The target is an anti-anti-sigma factor from Nocardioidaceae.

Target sequence: MRTPAHVLLHDEAVVTLTEADVAEGTAELRWQLRDLVLSGVRRIVVDVAAIDRLPSTTLAALLSAHRACRARGGGVRIRNPNRATLDLLRHTGLHRVFAVEPAPAATDR

Starting antibody Fv, with each chain numbered sequentially: VH: EVKLEESGGGLVQPGGSMKLSCVASRFTFRDFFMNWVRQSPEKGLEWVAQIDPIDYDYATHYAESVKGRFTISRDDSKSSVYLQMNNLRAEDTGIYYCTGESFENWGQGTLVTVSA VL: DIVMTQAAPSVPVTPGESVSISCRSSKSLKNYFGIELLYWFLQRPGQSPQLLIYRASNRASGVPDRFSGSGSGTAFTLRISRVEAEDVGVYYCMQSRSPRITFGAGTKLELK

Co-folded model of the target and the binder:
Amino acid sequence: MRTPAHVLLHDEAVVTLTEADVAEGTAELRWQLRDLVLSGVRRIVVDVAAIDRLPSTTLAALLSAHRACRARGGGVRIRNPNRATLDLLRHTGLHRVFAVEPAPAATDR
Amino acid sequence: EVKLEESGGGLVQPGGSMKLSCVASRFTFRDFFMNWVRQSPEKGLEWVAQIDPIDYDYATHYAESVKGRFTISRDDSKSSVYLQMNNLRAEDTGIYYCTGESFENWGQGTLVTVSA
Amino acid sequence: DIVMTQAAPSVPVTPGESVSISCRSSKSLKNYFGIELLYWFLQRPGQSPQLLIYRASNRASGVPDRFSGSGSGTAFTLRISRVEAEDVGVYYCMQSRSPRITFGAGTKLELK
């Protein structure tokens, strides 16, 4: 784990996923997320409100971006996950990796 | 602070080969994209190659002018990036810089002279 | 490849003046997310290039606020207010919108 004490956390981008994005496979998404990191973005919020079922390959692409962002003092956060997405994160252990917005209810799940 | 140090430059004949090295310190090298950029009086600054970190499968990218002749590689255990240059031409003459992913850190450069 | 054009090869300046340096690209540098992938560098005599501006308008760490970048799409400007002697050197623009990164030819800032 890396914690750069001097990294400024003002560089944030919001990525809104659509069903079309996930249906086309993950190569384009991986490239776009790579492009964000290279442009100096350190925090990526991925809005999945429009996604019924998040494919595992999409989740892998998000994890790669998260690791890249973490190395640079930031990370990936998931915004508006549905119940299925939250269950997937729990099943894979990734609920300990990705911050979620809004925060899940404390007693639910 | 990040420190990049290039080495391996020198005089070489046209058609020859040379391998440049760059050693990085004071950061977690394996997580970062790395670049080579060269500079000549005739062409100014010219990006040469980029290599992705392990999280992006070490993919490589090249300028058209060097594709097929140059190979960028890395050794994360040594915090090093390399540029293998084959079939060198006079127009490859210049100062070669190793630089970070957002071009925020540059080495001092190493001179490559391709001359008969 | 995206062509980067700096129309002025040199700009003479007197210390204390303000100057602008222009850069044009052959294609828009705005990516899908609305980010302008345009960078400015200064290379002082005998030194490696130094990043001044990233994403068209963001100053790199340690760069004085008299340096500012502006523009979008295909037209960009670096402004230097109250030029100082240490600002002399060659200014390059660069784009990373395409996988094949390209630089402008440079604009030399000269005293006088």
């Amino acid at each position: 784990m890396r914690t750069p004490a001097h990294v400024l956390l003002h560089d944030e981008a919001v990525v809104t996923l659509t069903e079309a994005d996930v249906a086309e496979g993950t190569a384009e998404l991986r490239w776009q997320l790579r492009d964000l990191v290279l442009s100096g973005v350190r925090r990526i919020v991925v809005d999945v409100a429009a996604i019924d079922r998040l494919p595992s390959t999409t989740l892998a692409a998000l994890l790669s971006a998260h690791r890249a962002c973490r190395a640079r003092g930031g990370g990936v956060r998931i915004r508006n996950p549905n119940r299925a997405t939250l269950d997937l994160l729990r099943h894979t252990g990734l609920h300990r990796v990705f911050a979620v917005e809004p925060a899940p209810a404390a007693t639910d799940r | 602070e990040v420190k990049l140090e290039e080495s391996g430059g020198g005089l070489v004949q046209p058609g020859g080969s040379m391998k440049l090295s760059c050693v990085a310190s004071r950061f977690t090298f394996r997580d970062f994209f790395m670049n080579w950029v060269r500079q000549s009086p005739e062409k100014g600054l010219e990006w040469v190659a980029q290599i992705d970190p392990i999280d992006y499968d070490y993919a490589t990218h090249y300028a058209e002018s060097v594709k097929g002749r140059f190979t960028i590689s890395r050794d994360d255990s040594k915090s090093s990036v390399y540029l293998q240059m084959n079939n060198l031409r006079a127009e490859d003459t210049g100062i070669y810089y190793c630089t970070g992913e957002s071009f925020e850190n540059w080495g001092q450069g190493t001179l490559v002279t391709v001359s008969a | 490849d995206i062509v980067m054009t700096q129309a002025a090869p040199s700009v003479p300046v007197t210390p204390g003046e303000s100057v602008s340096i222009s850069c044009r690209s052959s294609k828009s540098l705005k990516n899908y997310f609305g980010i302008e992938l345009l960078y400015w560098f200064l290379q002082r005599p005998g030194q490696s290039p130094q990043l001044l501006i990233y994403r068209a308008s963001n100053r790199a760490s340690g760069v004085p606020d008299r340096f500012s970048g502006s523009g979008s799409g295909t037209a960009f400007t670096l402004r230097i207010s109250r030029v100082e002697a240490e600002d002399v050197g060659v200014y390059y623009c660069m784009q990373s919108r395409s996988p094949r990164i390209t630089f402008g030819a440079g604009t030399k800032l000269e005293l006088k």

Nothing here is measured in a lab: the structures and the effect of each change are computed predictions.

## Design 1

With the starting antibody as the parent sequence, what do light F33→L and light Y39→D do?

Result: The pair is predicted to be neutral. Light F33 rests against target V15, Q32 and L36, whereas leucine, in a different pose, meets H10, A13, L36 and V41. Light position 39 gives up only faint contact with target L38 and S39. The parent sequence stays.

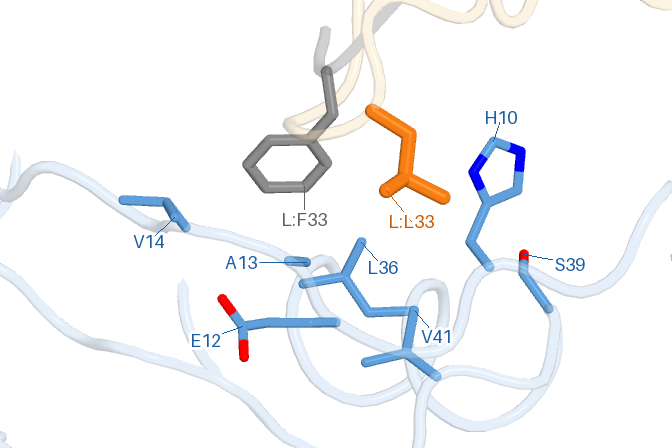
Light F33→L near target H10, A13, L36 and V41, with the old side chain gray, the new one orange and target residues blue. These views use one predicted model apiece and draw its polar contacts as dashes; the description keeps to bonds found in a majority of the models.

## Design 2

How does the antibody fare with heavy D55→R and light R55→K?

Result: Predicted affinity falls, and both changes are dropped. In the parent sequence, heavy D55 lies against target R67, while light R55 forms a salt bridge with target D11 and a hydrogen bond to the S39 backbone. No reliable pose emerges. An arginine facing R67 could be repelled, and lysine might not replace arginine's bonds, but the effects cannot be separated.

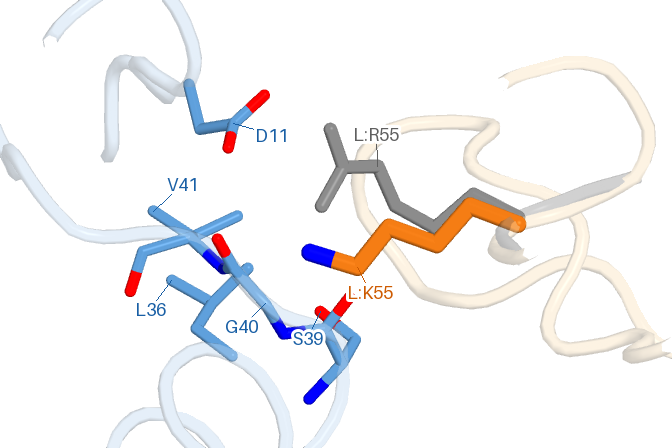
Light R55→K, laid onto the earlier pose, near target D11 and S39.

## Design 3

What follows from light Y54→D, in the framework?

Result: It is predicted to be tolerated, but is not kept. The tyrosine only grazes target D11 and S39, and aspartate makes no lasting contact, so the ring appears dispensable.

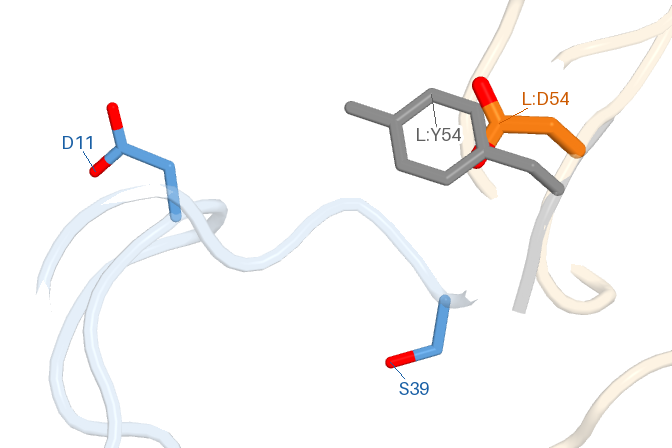
Light Y54→D beside target D11 and S39.

## Design 4

What is the effect of light S96→K, in CDR-L3?

Result: The change is predicted to be advantageous and enters the parent sequence. Serine scarcely reaches target D35, but the longer lysine donates a hydrogen bond to the backbone of target L38. Heavy S102 loses its own bond to that backbone, so lysine may simply be the better partner, although other contacts also rearrange.

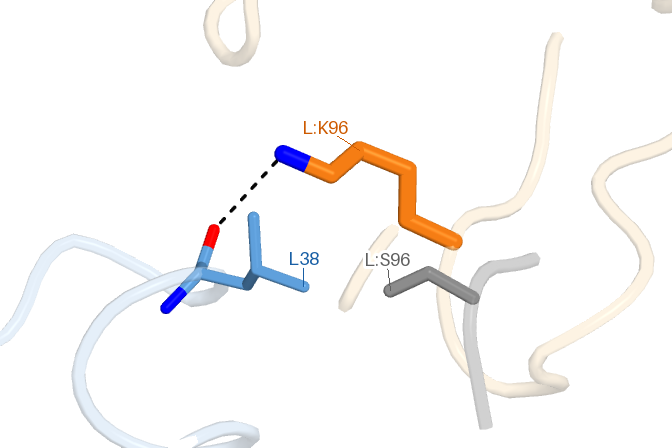
Light S96→K with target L38.

## Design 5

Does heavy F32→Y, in CDR-H1, make a difference?

Result: Predicted affinity holds steady. Either ring lies against target R72, and the added hydroxyl finds no new partner. Phenylalanine stays.

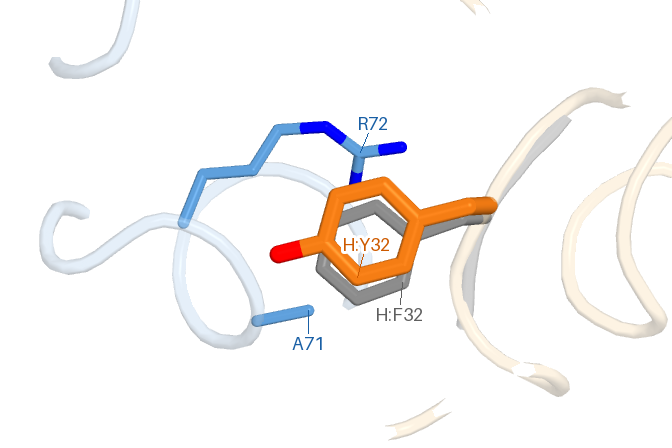
Heavy F32→Y near target A71 and R72.

## Design 6

What happens with light Y32→E and light P99→V together?

Result: The combination is computed to be favorable, and both changes are carried forward. Light position 32 trades a glancing contact with target R2 for one with Q32, and valine sits against target W31 as proline did. Light F33 also picks up target A13. These small differences do not clearly explain the gain or show which change supplies it.

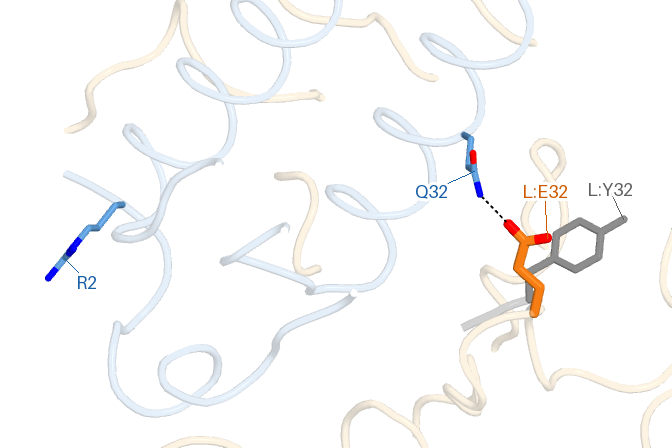
Light Y32→E with target R2 and Q32.

## Design 7

How does light I101→Y, in CDR-L3, compare with the parent sequence?

Result: It is predicted to be neutral and is set aside. Isoleucine has no stable contact, and tyrosine just brushes target L38. The pose shifts: heavy Y56 gains contact with target R30, while losses include the hydrogen bond from heavy Q50 to target R34.

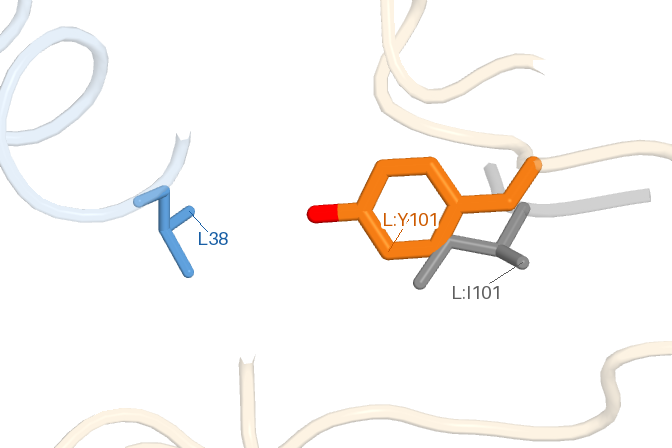
Light I101→Y beside target L38.

## Design 8

What comes of heavy D52→E with light R55→I?

Result: The pair is predicted to be severely damaging and is discarded. Heavy D52 forms a salt bridge with target R34, whereas light R55 by now only skims target V7, S39 and G40. Glutamate keeps the charge but may be too long for that bridge. With two changes and no dependable pose, this remains a guess.

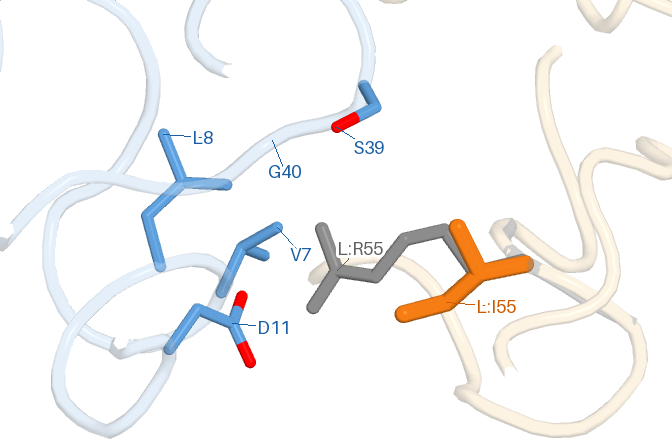
Light R55→I, laid onto the earlier pose, near target V7, S39 and G40.

## Design 9

Where do heavy D57→T and heavy E104→V lead?

Result: They are computed to be unfavorable, so the parent sequence stands. Heavy D57 forms a salt bridge with target R30, which uncharged threonine cannot keep. Heavy position 104 makes no consistent contact before or after, leaving the lost bridge as the likelier cause.

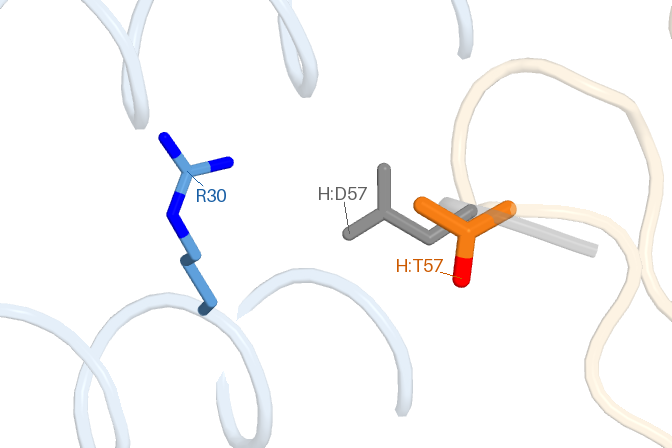
Heavy D57→T with target R30.

## Design 10

What about heavy D57→N alongside light F33→L?

Result: Predicted affinity falls sharply, and neither change is kept. Asparagine resembles aspartate in shape but lacks its charge, and the bridge to target R30 again disappears. The pose shifts, with light position 33 keeping target L36 but exchanging A13 and V15 for A5 and V7. The missing charge probably matters, though the leucine may add to the cost.

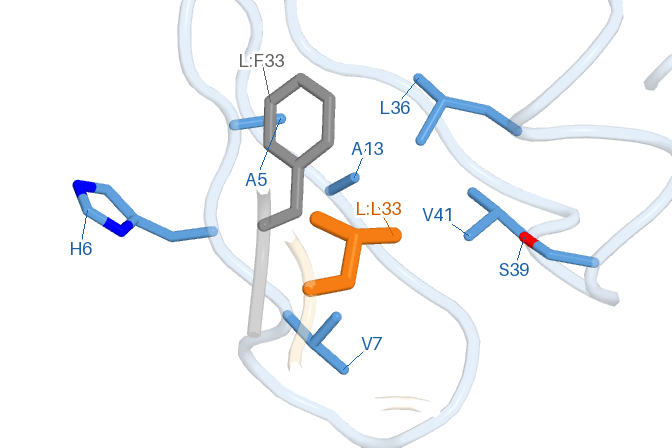
Light F33→L near target A5, V7, A13 and L36.

## Design 11

How do heavy E104→Q and light F33→Y affect the design?

Result: Together they are predicted to be tolerated, and the parent sequence is unchanged. Heavy position 104 still has no steady partner. Light Y33 keeps target L36, swaps A13 and V15 for A5 and V7, and hydrogen bonds to Q32, without any evident net benefit.

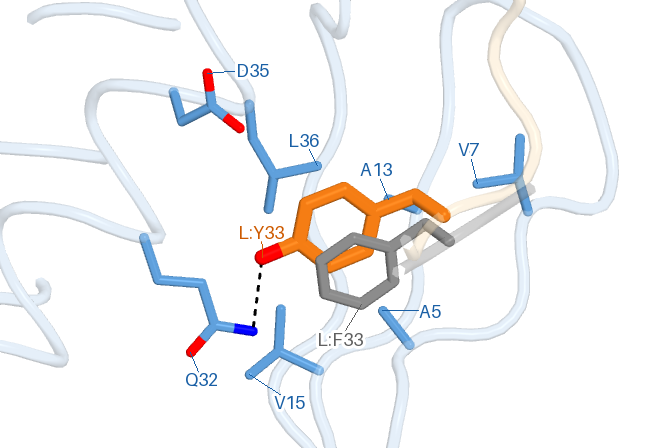
Light F33→Y near target A5, V7, Q32 and L36.

## Design 12

What does heavy D31→E do in CDR-H1?

Result: Predicted affinity is essentially unchanged, so aspartate remains. Both residues touch target A71 and hydrogen bond to R72 through their own backbone, an interaction that should depend little on side-chain length.

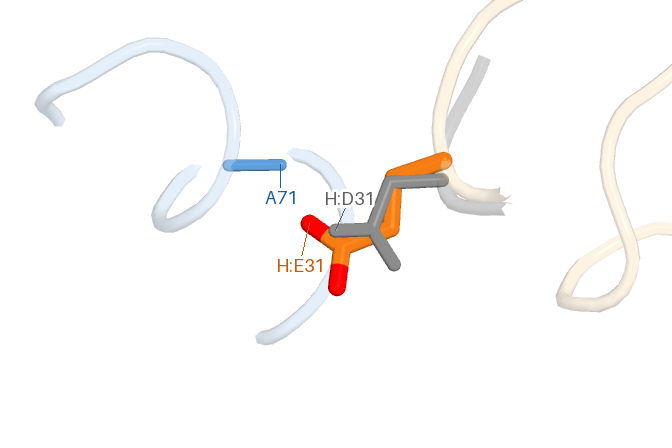
Heavy D31→E beside target A71.

## Design 13

What is the outcome of heavy Y56→F, in CDR-H2?

Result: Predicted affinity rises, and the change joins the parent sequence. Tyrosine lies against target R34 alone, while phenylalanine also reaches L33, V37 and A68. Removing the hydroxyl probably lets the ring settle into this hydrophobic patch without burying a polar group. Neighboring heavy D55 gains contact with A68 too.

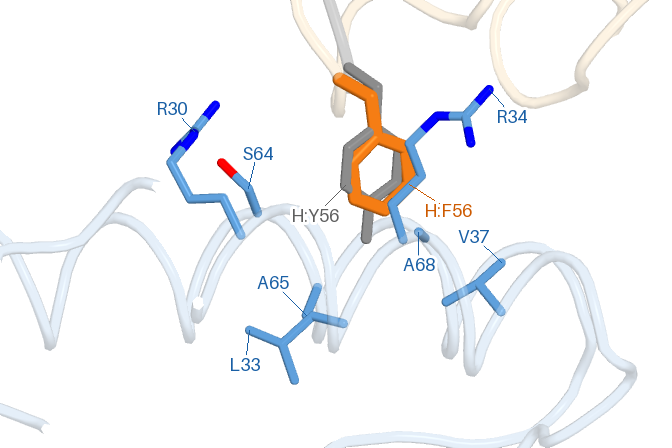
Heavy Y56→F among target L33, R34, V37 and A68.

## Design 14

Does light K30→L, in CDR-L1, alter anything?

Result: This change is predicted to be neutral and is not adopted. Neither side chain steadily touches the target, which is consistent with the lack of effect.

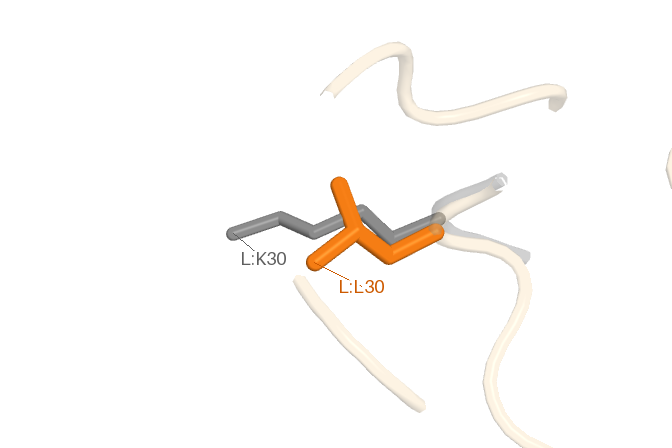
Light K30→L, with no target residue close enough to draw.

## Design 15

How does the design respond to heavy D52→T and heavy D55→S?

Result: The pair is predicted to be strongly deleterious and is rejected. Two salt bridges vanish, heavy D52 with target R34 and heavy D55 with target R67. The small, uncharged replacements make only faint contacts, and heavy F56 loses target L33. Lost charge pairing is the likely cause, though each bridge's share is unknown.

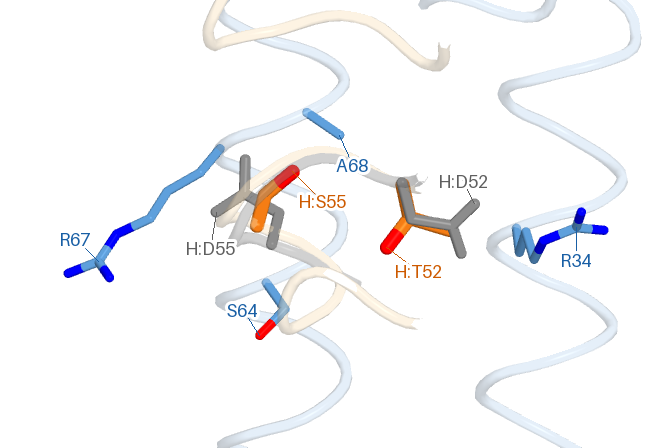
Heavy D52→T and D55→S near target R34, S64, R67 and A68.

## Design 16

What does heavy D52→Y do on its own?

Result: Predicted affinity falls steeply, and aspartate is retained. Tyrosine rests against target R34 and L38 but cannot form the salt bridge. Heavy F33 and Q50 also lose their contacts with R34, suggesting that the bulky ring disrupts the whole group holding this arginine.

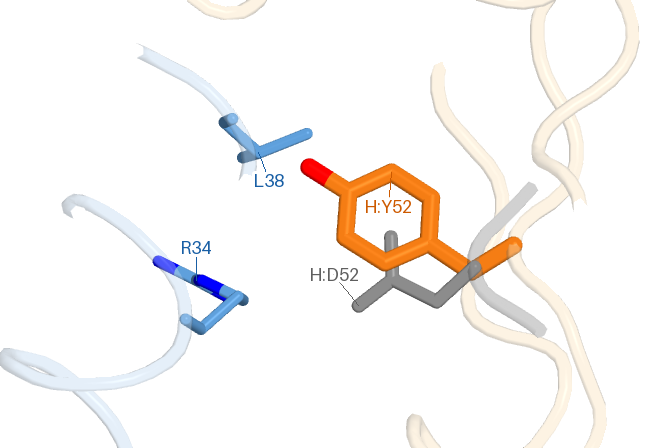
Heavy D52→Y with target R34 and L38.

## Design 17

What does light I101→Y do now that the parent sequence carries heavy F56?

Result: Once more it is predicted to be neutral and is left out. Tyrosine adds only a marginal touch on target L38, while heavy Q50 loses its hydrogen bond to target R34 and heavy F56 loses L33.

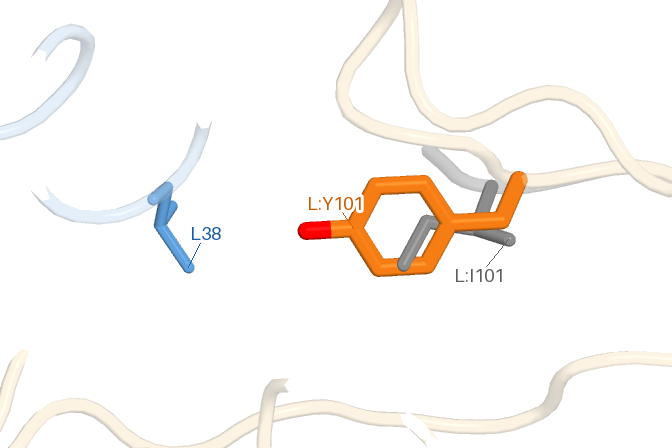
Light I101→Y next to target L38.

## What the predictions favor

The best design carries light Y32→E, S96→K and P99→V, plus heavy Y56→F. It is predicted to bind far better than the start, with a confidently modelled interface.

Final sequence: VH: EVKLEESGGGLVQPGGSMKLSCVASRFTFRDFFMNWVRQSPEKGLEWVAQIDPIDFDYATHYAESVKGRFTISRDDSKSSVYLQMNNLRAEDTGIYYCTGESFENWGQGTLVTVSA VL: DIVMTQAAPSVPVTPGESVSISCRSSKSLKNEFGIELLYWFLQRPGQSPQLLIYRASNRASGVPDRFSGSGSGTAFTLRISRVEAEDVGVYYCMQKRSVRITFGAGTKLELK

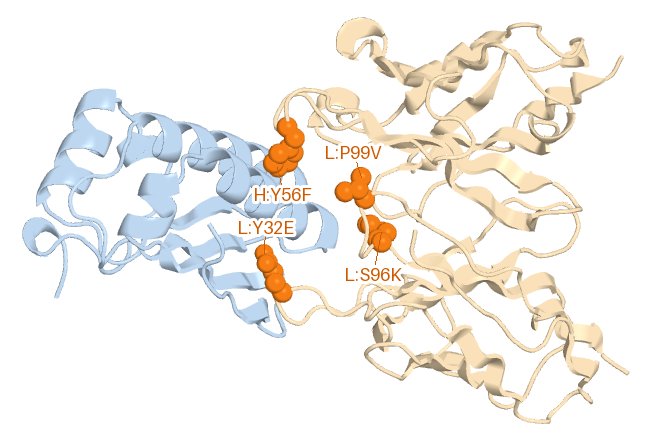
The final complex, with the target pale blue, the antibody pale orange and the changed side chains as orange spheres.

The predictions favor an acidic CDR-H2 facing the target's helical arginines: heavy D52 with R34, D55 with R67 and D57 with R30. Every design replacing one of these aspartates is computed to be unfavorable, although only D52 is changed alone. Heavy F33, Q50 and H61 complete the surroundings of target R34, and heavy E101 pairs with target R72.

Amid these charges, phenylalanine is favored over tyrosine at heavy 56, against target L33, V37 and A68. Lysine is favored over serine at light 96, where it reaches the target L38 backbone. Light E32 and V99 are supported only as a pair. Heavy 31 and 32 accept conservative changes, and light 30, 54 and 101 gain nothing from those tried.

Above all, the predictions argue against removing the CDR-H2 negative charges or putting a bulky ring at heavy 52, and they give no support to replacing light R55.